The target is an NTP pyrophosphohydrolase from Actinomycetaceae, possibly a single domain of it, and the binder is an antibody Fv.

Target sequence: MTVEIRVTHEDNSYEQYAVAREPVADPEAWTTVSWDNGGAEPFTIQVHPEEVFTGEQAVPVFRAYIEDGTLPPADLLRRLDI

Starting heavy and light chains: VH: DVQLQESGPGLVKPSQSLSLTCSVTGYSITSFNSWNWIRQFPGNKLEWMGYISSSGNTYYNPSLKNRVSITRDTSKNQFFLKLNSVTAEDTARYYCTRLGLTDTYWGQGTLVTVSA VL: DIVMTQSQKFMSTSVGDRVSITCKASQNVGHNVAWYQQKPGQSPKLLIYSASNRATGVPDRFTGSGSGTDFTLTINNMKSEDLADYFCQQSFSLPYTFGAGTKLELK

The predicted pose of the binder on its target:
């Protein structure tokens, strides 16, 4: 699975970031993640290997956000095109 | 309210080790984030020294040539800096920090002078 | 290591001026640049994150721009309380690196 966060501003503009589990070692290395959404073709995205989570690995990220309102460190965030 | 406070000796002799403590209140150092040491030299140059993650993994600036180690005591909610084999060029103000994307927290910094 | 270069160490300015401080990265860092303000006797304070977003409580006269290698912090309508040191910092890859800083001074 992948984890993304959205930062929303008062004017309803926003940024969206892919979260990494650890610092990205090679910014030129990409892998494909896909999942079946019930459509004819699966959704696919390209992420860094460090941006792929197990469900258990994602729990600390969600807990910090929900319980503390805390966002990840800047080196674990990659801004997505919007 | 998250606060960080540095403590330790302000004077260290050359060739000895510098040891500092960061005491954190208002947030658990085991919650997802990273806990940094950054120093500021005379002349205001800033240098990131390294961090310890919430899971205990450490990442160091290679410029310190393995002289640095960062450890923690989760029961006291503290993390530590050790810098070995110091010289006068290690004289700086040392900060502990939490550098989130939108929220940064810095201690007040502690001056460490390396002098005979 | 990614080198962050602030080519001007000092800038003379006047209240009301528009001031632009530049920072150049030695390689593409995307949007992973922050700007900090530091006043005498204080710790650095985050002004801009992700190259162009103001941190909470930062006046809108501060704007950040750029991506890739060339970044600019602009202060519109300079005020006396804006006299400080300004640092850019990249968070694209470890080690984090800072520019050498730009000090704003009154003419």
């Amino acid at each position: 699975m992948t984890v993304e966060i959205r930062v929303t501003h008062e004017d309803n503009s926003y940024e969206q970031y892919a979260v990494a589990r650890e610092p990205v070692a090679d910014p030129e290395a990409w892998t494909t993640v896909s999942w079946d959404n019930g459509g004819a073709e699966p959704f696919t995205i390209q992420v860094h290997p460090e941006e792929v989570f197990t469900g258990e690995q994602a729990v600390p990220v969600f807990r910090a956000y929900i319980e503390d309102g805390t966002l990840p460190p800047a080196d674990l965030l990659r801004r997505l095109d919007i | 309210d998250v606060q960080l406070q540095e403590s330790g000796p302000g004077l260290v002799k050359p060739s000895q080790s510098l040891s500092l403590t960061c005491s954190v209140t208002g947030y658990s150092i085991t919650s997802f984030n990273s806990w940094n040491w950054i120093r500021q030299f005379p002349g205001n140059k800033l240098e990131w020294m390294g961090y310890i993650s919430s899971s205990g993994n450490t990442y160091y600036n290679p410029s310190l040539k393995n002289r640095v180690s960062i450890t923690r005591d989760t029961s006291k909610n503290q993390f530590f800096l050790k810098l070995n084999s110091v010289t006068a060029e290690d004289t700086a103000r040392y900060y502990c920090t939490r550098l989130g994307l939108t929220d940064t927290y810095w201690g007040q910094g502690t001056l460490v002078t390396v002098s005979a | 290591d990614i080198v962050m270069t602030q080519s001007q160490k000092f800038m003379s300015t006047s209240v009301g001026d528009r001031v632009s401080i530049t920072c150049k990265a030695s390689q593409n860092v995307g949007h992973n640049v922050a700007w900090y303000q530091q006043k005498p006797g204080q710790s650095p304070k985050l002004l801009i994150y992700s190259a162009s977003n103001r941190a909470t409580g930062v006046p809108d006269r501060f704007t950040g721009s750029g991506s890739g290698t060339d970044f600019t912090l602009t202060i519109n309508n300079m005020k006396s309380e804006d006299l400080a040191d300004y640092f850019c910092q990249q968070s694209f890859s470890l080690p984090y690196t800072f520019g050498a800083g730009t000090k704003l001074e009154l003419k």

The site centers on the target's loop from T70 to L76, where prolines and other nonpolar residues surround the acidic D75. Nearby are a second loop containing E22 and P23, a helix bearing V61 and D68, and strands bearing Y17, L77 and R79.

All structures and outcomes here are computed, and none is measured. Numbering runs sequentially along each chain, without a standard antibody scheme. Each mutant is built on and compared with the baseline, the best design so far.

What is the call on heavy-chain Y27W, F32Y and L101P: keep, cut or indifferent?

Cut; predicted binding worsens. In the baseline, heavy-chain Y27 hydrogen-bonds to target T70, F32 rests on the target's V61, P72, P73 and L76, and L101 meets target Y17 and L77. The mutant has no reliable pose, so its contacts are unknown. Losing the tyrosine hydroxyl or constraining CDR-H3 with proline could each contribute.

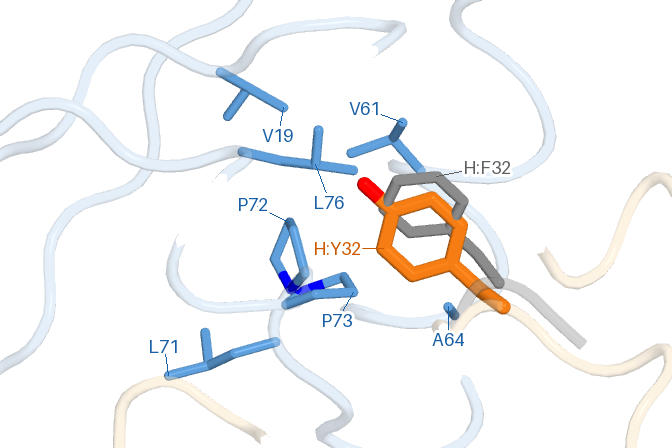
Heavy-chain F32Y near target V61, P72, P73 and L76, with the old side chain gray, the new one orange and target residues blue. These views use one predicted model apiece and draw its polar contacts as dashes; the discussion ignores those that don't recur across predictions.

Is a mutant with heavy-chain F32P, Y51G and L101I worth synthesizing for tighter binding?

No, it is predicted to bind worse. Its placement on the target is uncertain. Proline removes an aromatic ring from CDR-H1, glycine removes the CDR-H2 side chain that hydrogen-bonds to target D75, and isoleucine reshapes the contact with target L77. Their effects cannot be separated.

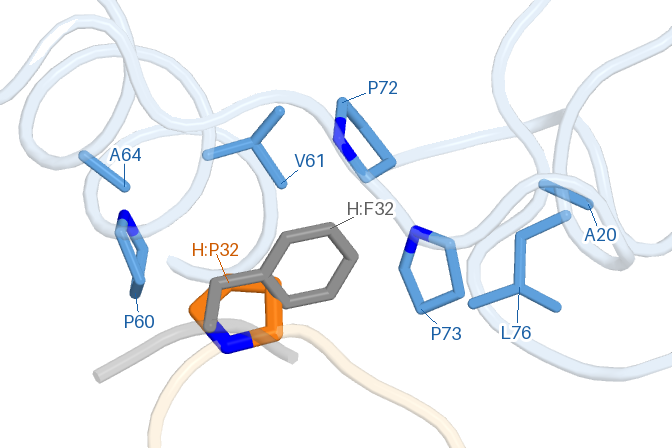
Heavy-chain F32P beside target V61, P72, P73 and L76.

Would swapping in heavy-chain Y51R and Y59V with light-chain L94Y improve our hit?

No, the prediction is a large setback. The original side chains together cover target P23 and D75. Arginine might seem a natural partner for aspartate, but no dependable pose emerges to show such a pairing. Changing several sizes at once may spoil the fit.

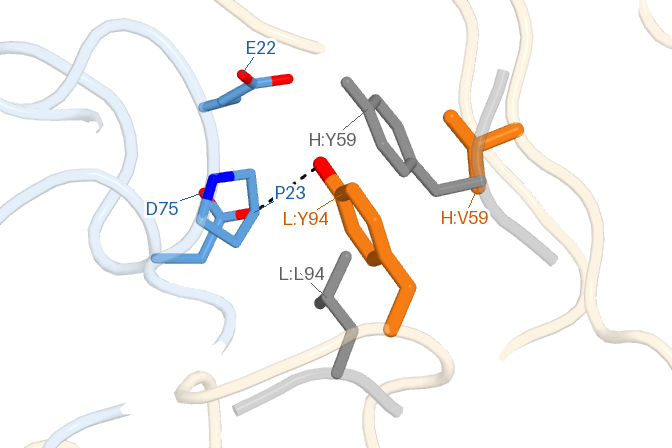
Light-chain L94Y and heavy-chain Y59V near target E22, P23 and D75.

Is binding lower or higher after heavy-chain Y59K and R98K with light-chain Y96W?

Much lower, by prediction, and the binding mode is unresolved. Before the mutations, heavy-chain Y59 lies against target P23, heavy-chain R98 grazes target T70, and light-chain Y96 hydrogen-bonds to target D75. Tryptophan is bulkier and lacks that hydroxyl, a plausible cost, though the lysines may also matter.

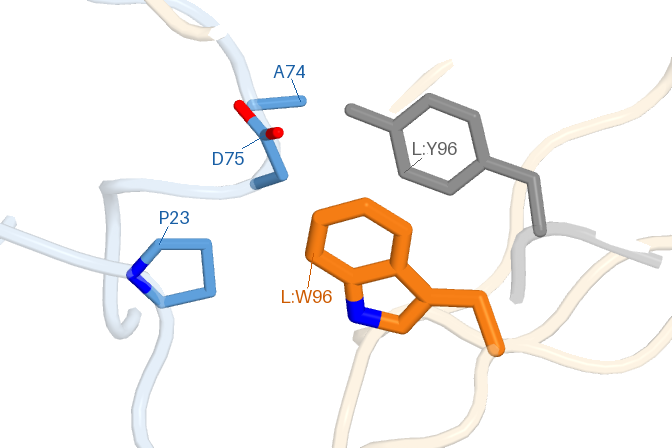
Light-chain Y96W near target P23, A74 and D75.

Could you check whether heavy-chain F32I gives the target a stronger partner?

No, an equivalent one is predicted. The phenylalanine in CDR-H1 touches target V61, P72, P73 and L76, while isoleucine keeps P72 and picks up A64. This nonpolar patch seems to accept a smaller hydrophobic side chain. The starting design remains the baseline.

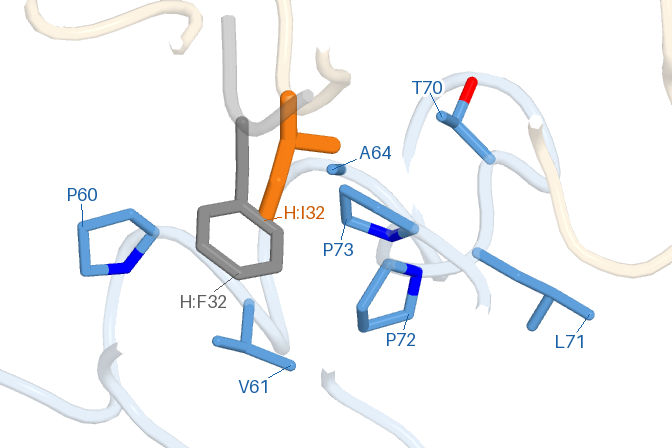
Heavy-chain F32I among target V61, A64, P72 and P73.

Should heavy-chain L99D be kept or cut, or is it indifferent?

Indifferent; predicted binding is flat, so it is not carried forward. In CDR-H3, the leucine only brushes target P73 and A74, and the aspartate only P73, which may be why a charge is tolerated. Heavy-chain L101 gains contact with target L71 and A74, while some light-chain contacts lapse, including the hydrogen bond from S50 to target R79.

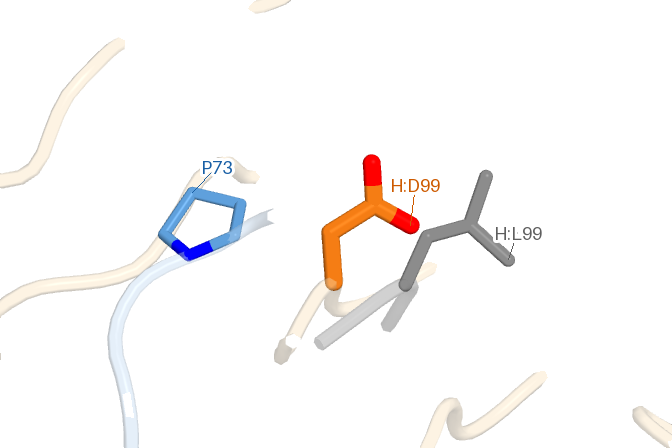
Heavy-chain L99D beside target P73.

If tighter binding is the goal, is the light-chain S91N, L94Y and Y96F mutant worth making?

No, it is expected to bind far worse. These CDR-L3 positions originally meet target A74, P23 and D75, respectively, and the mutant cannot be placed with confidence. Phenylalanine cannot hydrogen-bond to target D75, which may explain part of the drop. However, light-chain L94Y also appeared in an earlier large setback.

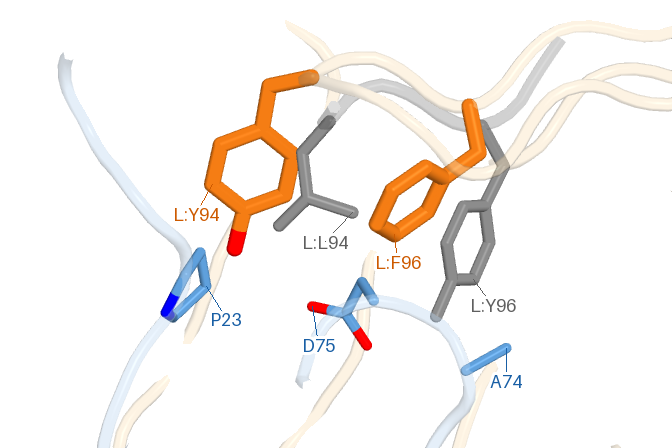
Light-chain L94Y and Y96F, laid onto the earlier design's pose, near target P23, A74 and D75.

Would replacing the baseline with the light-chain S91I mutant improve our hit?

Yes, it is a predicted improvement and becomes the baseline. Serine touches only target A74, whereas isoleucine also reaches D75. The larger nonpolar side chain probably fills space against this loop. Heavy-chain L99 and L101 gain contact with target D75 and A74, respectively. Heavy-chain Y51 shifts to target P23 and gives up its hydrogen bond to D75, suggesting that this bond is dispensable.

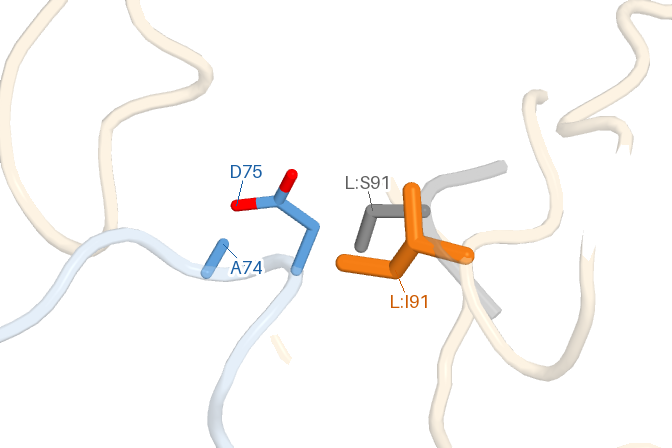
Light-chain S91I against target A74 and D75.

Does heavy-chain F32L leave binding lower or higher?

Neither; the prediction is essentially the same, and the baseline stays. Phenylalanine now spans target V19, P60, V61, P72, P73 and L76, while leucine sits against A64, T70 and P72. Heavy-chain Y51 regains its bond to target D75. As with isoleucine, a different nonpolar fit appears to serve equally well.

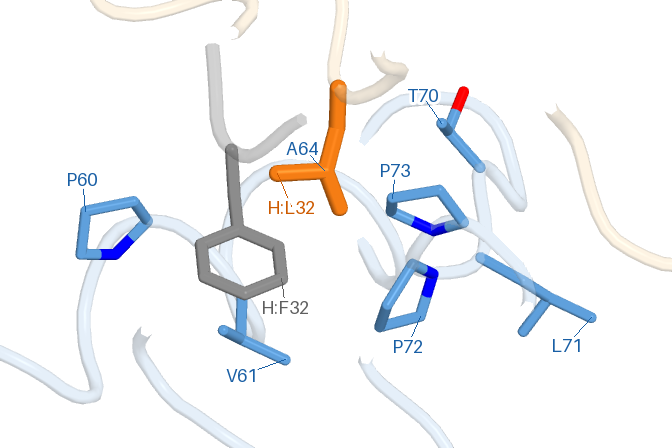
Heavy-chain F32L among target V61, A64, T70 and P72.

Does heavy-chain Y51T with light-chain I91M and L94F give the target a stronger partner?

Yes, a stronger one is predicted, and all three mutations carry forward. The heavy-chain threonine leaves target P23 and only skims D75. On the light chain, methionine keeps the contact with target D75 but loses A74, and phenylalanine takes over the leucine's place on P23. Several other contacts disappear, so the contacts do not explain the gain, and no single mutation can be credited.

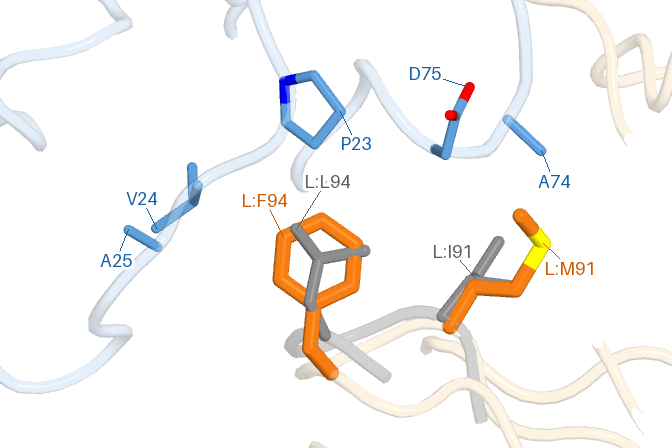
Light-chain I91M and L94F near target P23, A74 and D75.

What is the verdict on heavy-chain Y27K and S34T with light-chain F94L: keep, cut or indifferent?

Keep; predicted binding improves, and this is the new baseline. In CDR-H1, threonine preserves the serine's hydrogen bond to target D75 and adds packing against P73, D75 and L76, plausibly helped by its extra methyl group. Lysine gives up the tyrosine's contact with target D68 but hydrogen-bonds to T70. The restored light-chain leucine still meets target P23.

Elsewhere, heavy-chain S31 gains a hydrogen bond to target D68, and heavy-chain R98 gains one to the backbone of target L71. The benefit belongs to the mutations as a set.

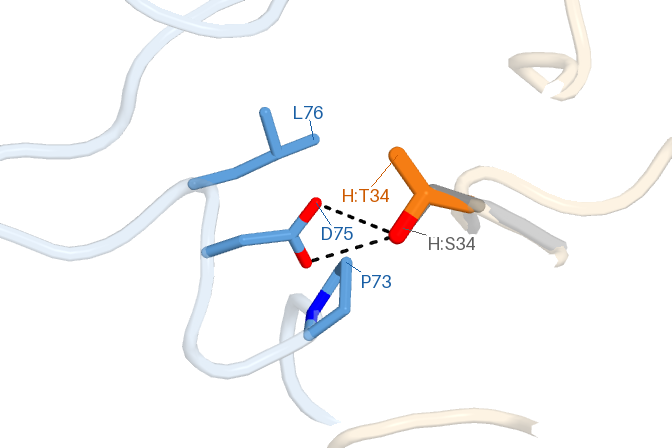
Heavy-chain S34T against target P73, D75 and L76.

Is it worth synthesizing heavy-chain T30D and N33D with light-chain Y49F to get tighter binding?

Probably not; predicted binding looks unchanged, so the baseline stands. Heavy-chain position 30 makes no lasting contact either way. Heavy-chain D33 settles more closely on target P73, while F32 and R98 of that chain lose it. Light-chain position 49, in the framework, only grazes the strands around target H9 and Y17 with either ring. These positions seem peripheral.

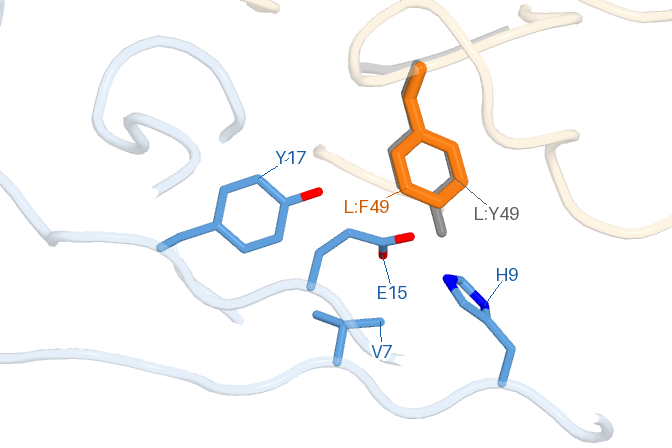
Light-chain Y49F near target V7, H9, E15 and Y17.

Would our hit improve with heavy-chain N33D and T51Y plus light-chain Y96F?

No, a large setback is predicted. Light-chain F96 still touches target D75 but cannot hydrogen-bond to it, and heavy-chain T34 loses its bond to D75 as well. The restored heavy-chain Y51 does bond to that aspartate, evidently without making up the difference. Heavy-chain position 33 stays marginal. Every mutant lacking light-chain Y96 has fared far worse, which points to its hydroxyl, although none changes that position alone.

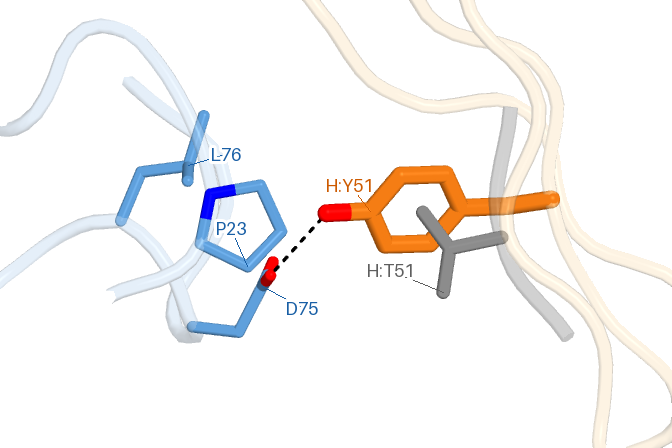
Heavy-chain T51Y near target P23, D75 and L76.

Is binding lower or higher with heavy-chain F32Y and N57S plus light-chain M91S?

Lower, as modelled, so these are dropped. Heavy-chain Y32 gains a hydrogen bond to the backbone of target A20 but loses R21 and P73. In CDR-H2, the shorter serine loses the asparagine's hydrogen bond to target E22. Light-chain M91 touches target A74 and D75 in this baseline, and serine keeps only D75. That loss fits the earlier benefit of enlarging this position, though any of the mutations may contribute.

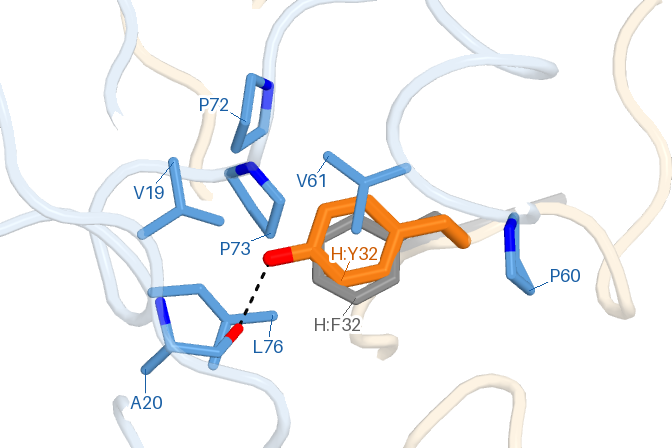
Heavy-chain F32Y near target V19, A20, V61, P72 and P73.

Could you check whether light-chain M91I makes a stronger partner for the target?

No, the predicted partner is equivalent, and methionine stays. Isoleucine retains the contact with target A74 and lets go of D75. Either sizeable nonpolar side chain appears to suit this spot.

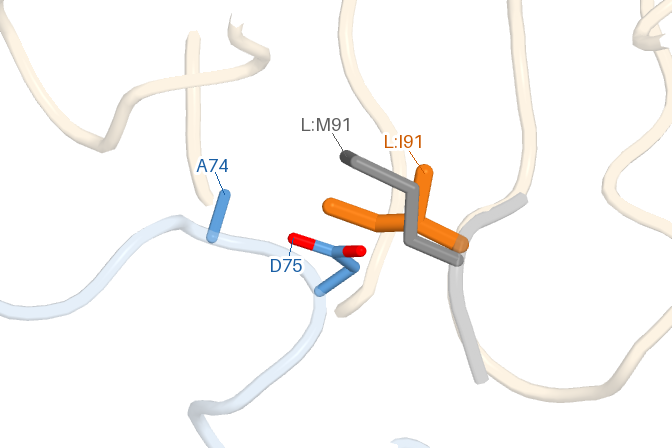
Light-chain M91I beside target A74 and D75.

The best design overall carries heavy-chain Y27K, S34T and Y51T with light-chain S91M. It is predicted to bind far better than the start, with a confidently modelled interface.

Final heavy and light chains: VH: DVQLQESGPGLVKPSQSLSLTCSVTGKSITSFNTWNWIRQFPGNKLEWMGTISSSGNTYYNPSLKNRVSITRDTSKNQFFLKLNSVTAEDTARYYCTRLGLTDTYWGQGTLVTVSA VL: DIVMTQSQKFMSTSVGDRVSITCKASQNVGHNVAWYQQKPGQSPKLLIYSASNRATGVPDRFTGSGSGTDFTLTINNMKSEDLADYFCQQMFSLPYTFGAGTKLELK

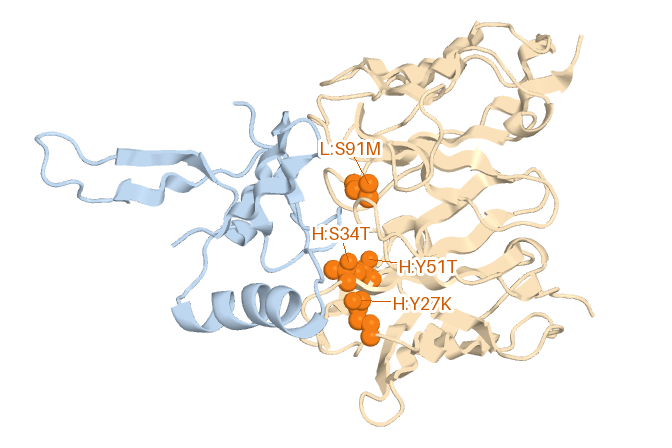
The whole final complex, with the target pale blue, the binder pale orange and side chains that differ from the start as orange spheres.

The predictions favor a binder that gives target D75 hydroxyl partners and packs closely around its loop. Light-chain Y96 and heavy-chain T34 supply the hydroxyls, while heavy-chain position 51 can be small. At light-chain position 91, isoleucine or methionine is preferred to serine. Heavy-chain position 32 suits a hydrophobic side chain near target P72, with phenylalanine, leucine and isoleucine performing alike. Light-chain position 94 covers target P23 with leucine or phenylalanine, and heavy-chain L101 covers target A74 and L77.

Polar contacts ring this core, though none is tested alone. Heavy-chain K27, S31 and R98 bond to target T70, D68 and the L71 backbone, respectively. Heavy-chain S53, S55, N57 and Y59 gather around target E22, and light-chain N32, S50 and N53 bond to the target's strands.

The predictions argue most against replacing light-chain Y96 or returning light-chain position 91 to serine. Tyrosine at light-chain 94 or heavy-chain 32, and proline at heavy-chain 32 or 101, also merit caution, although they appear only alongside other mutations.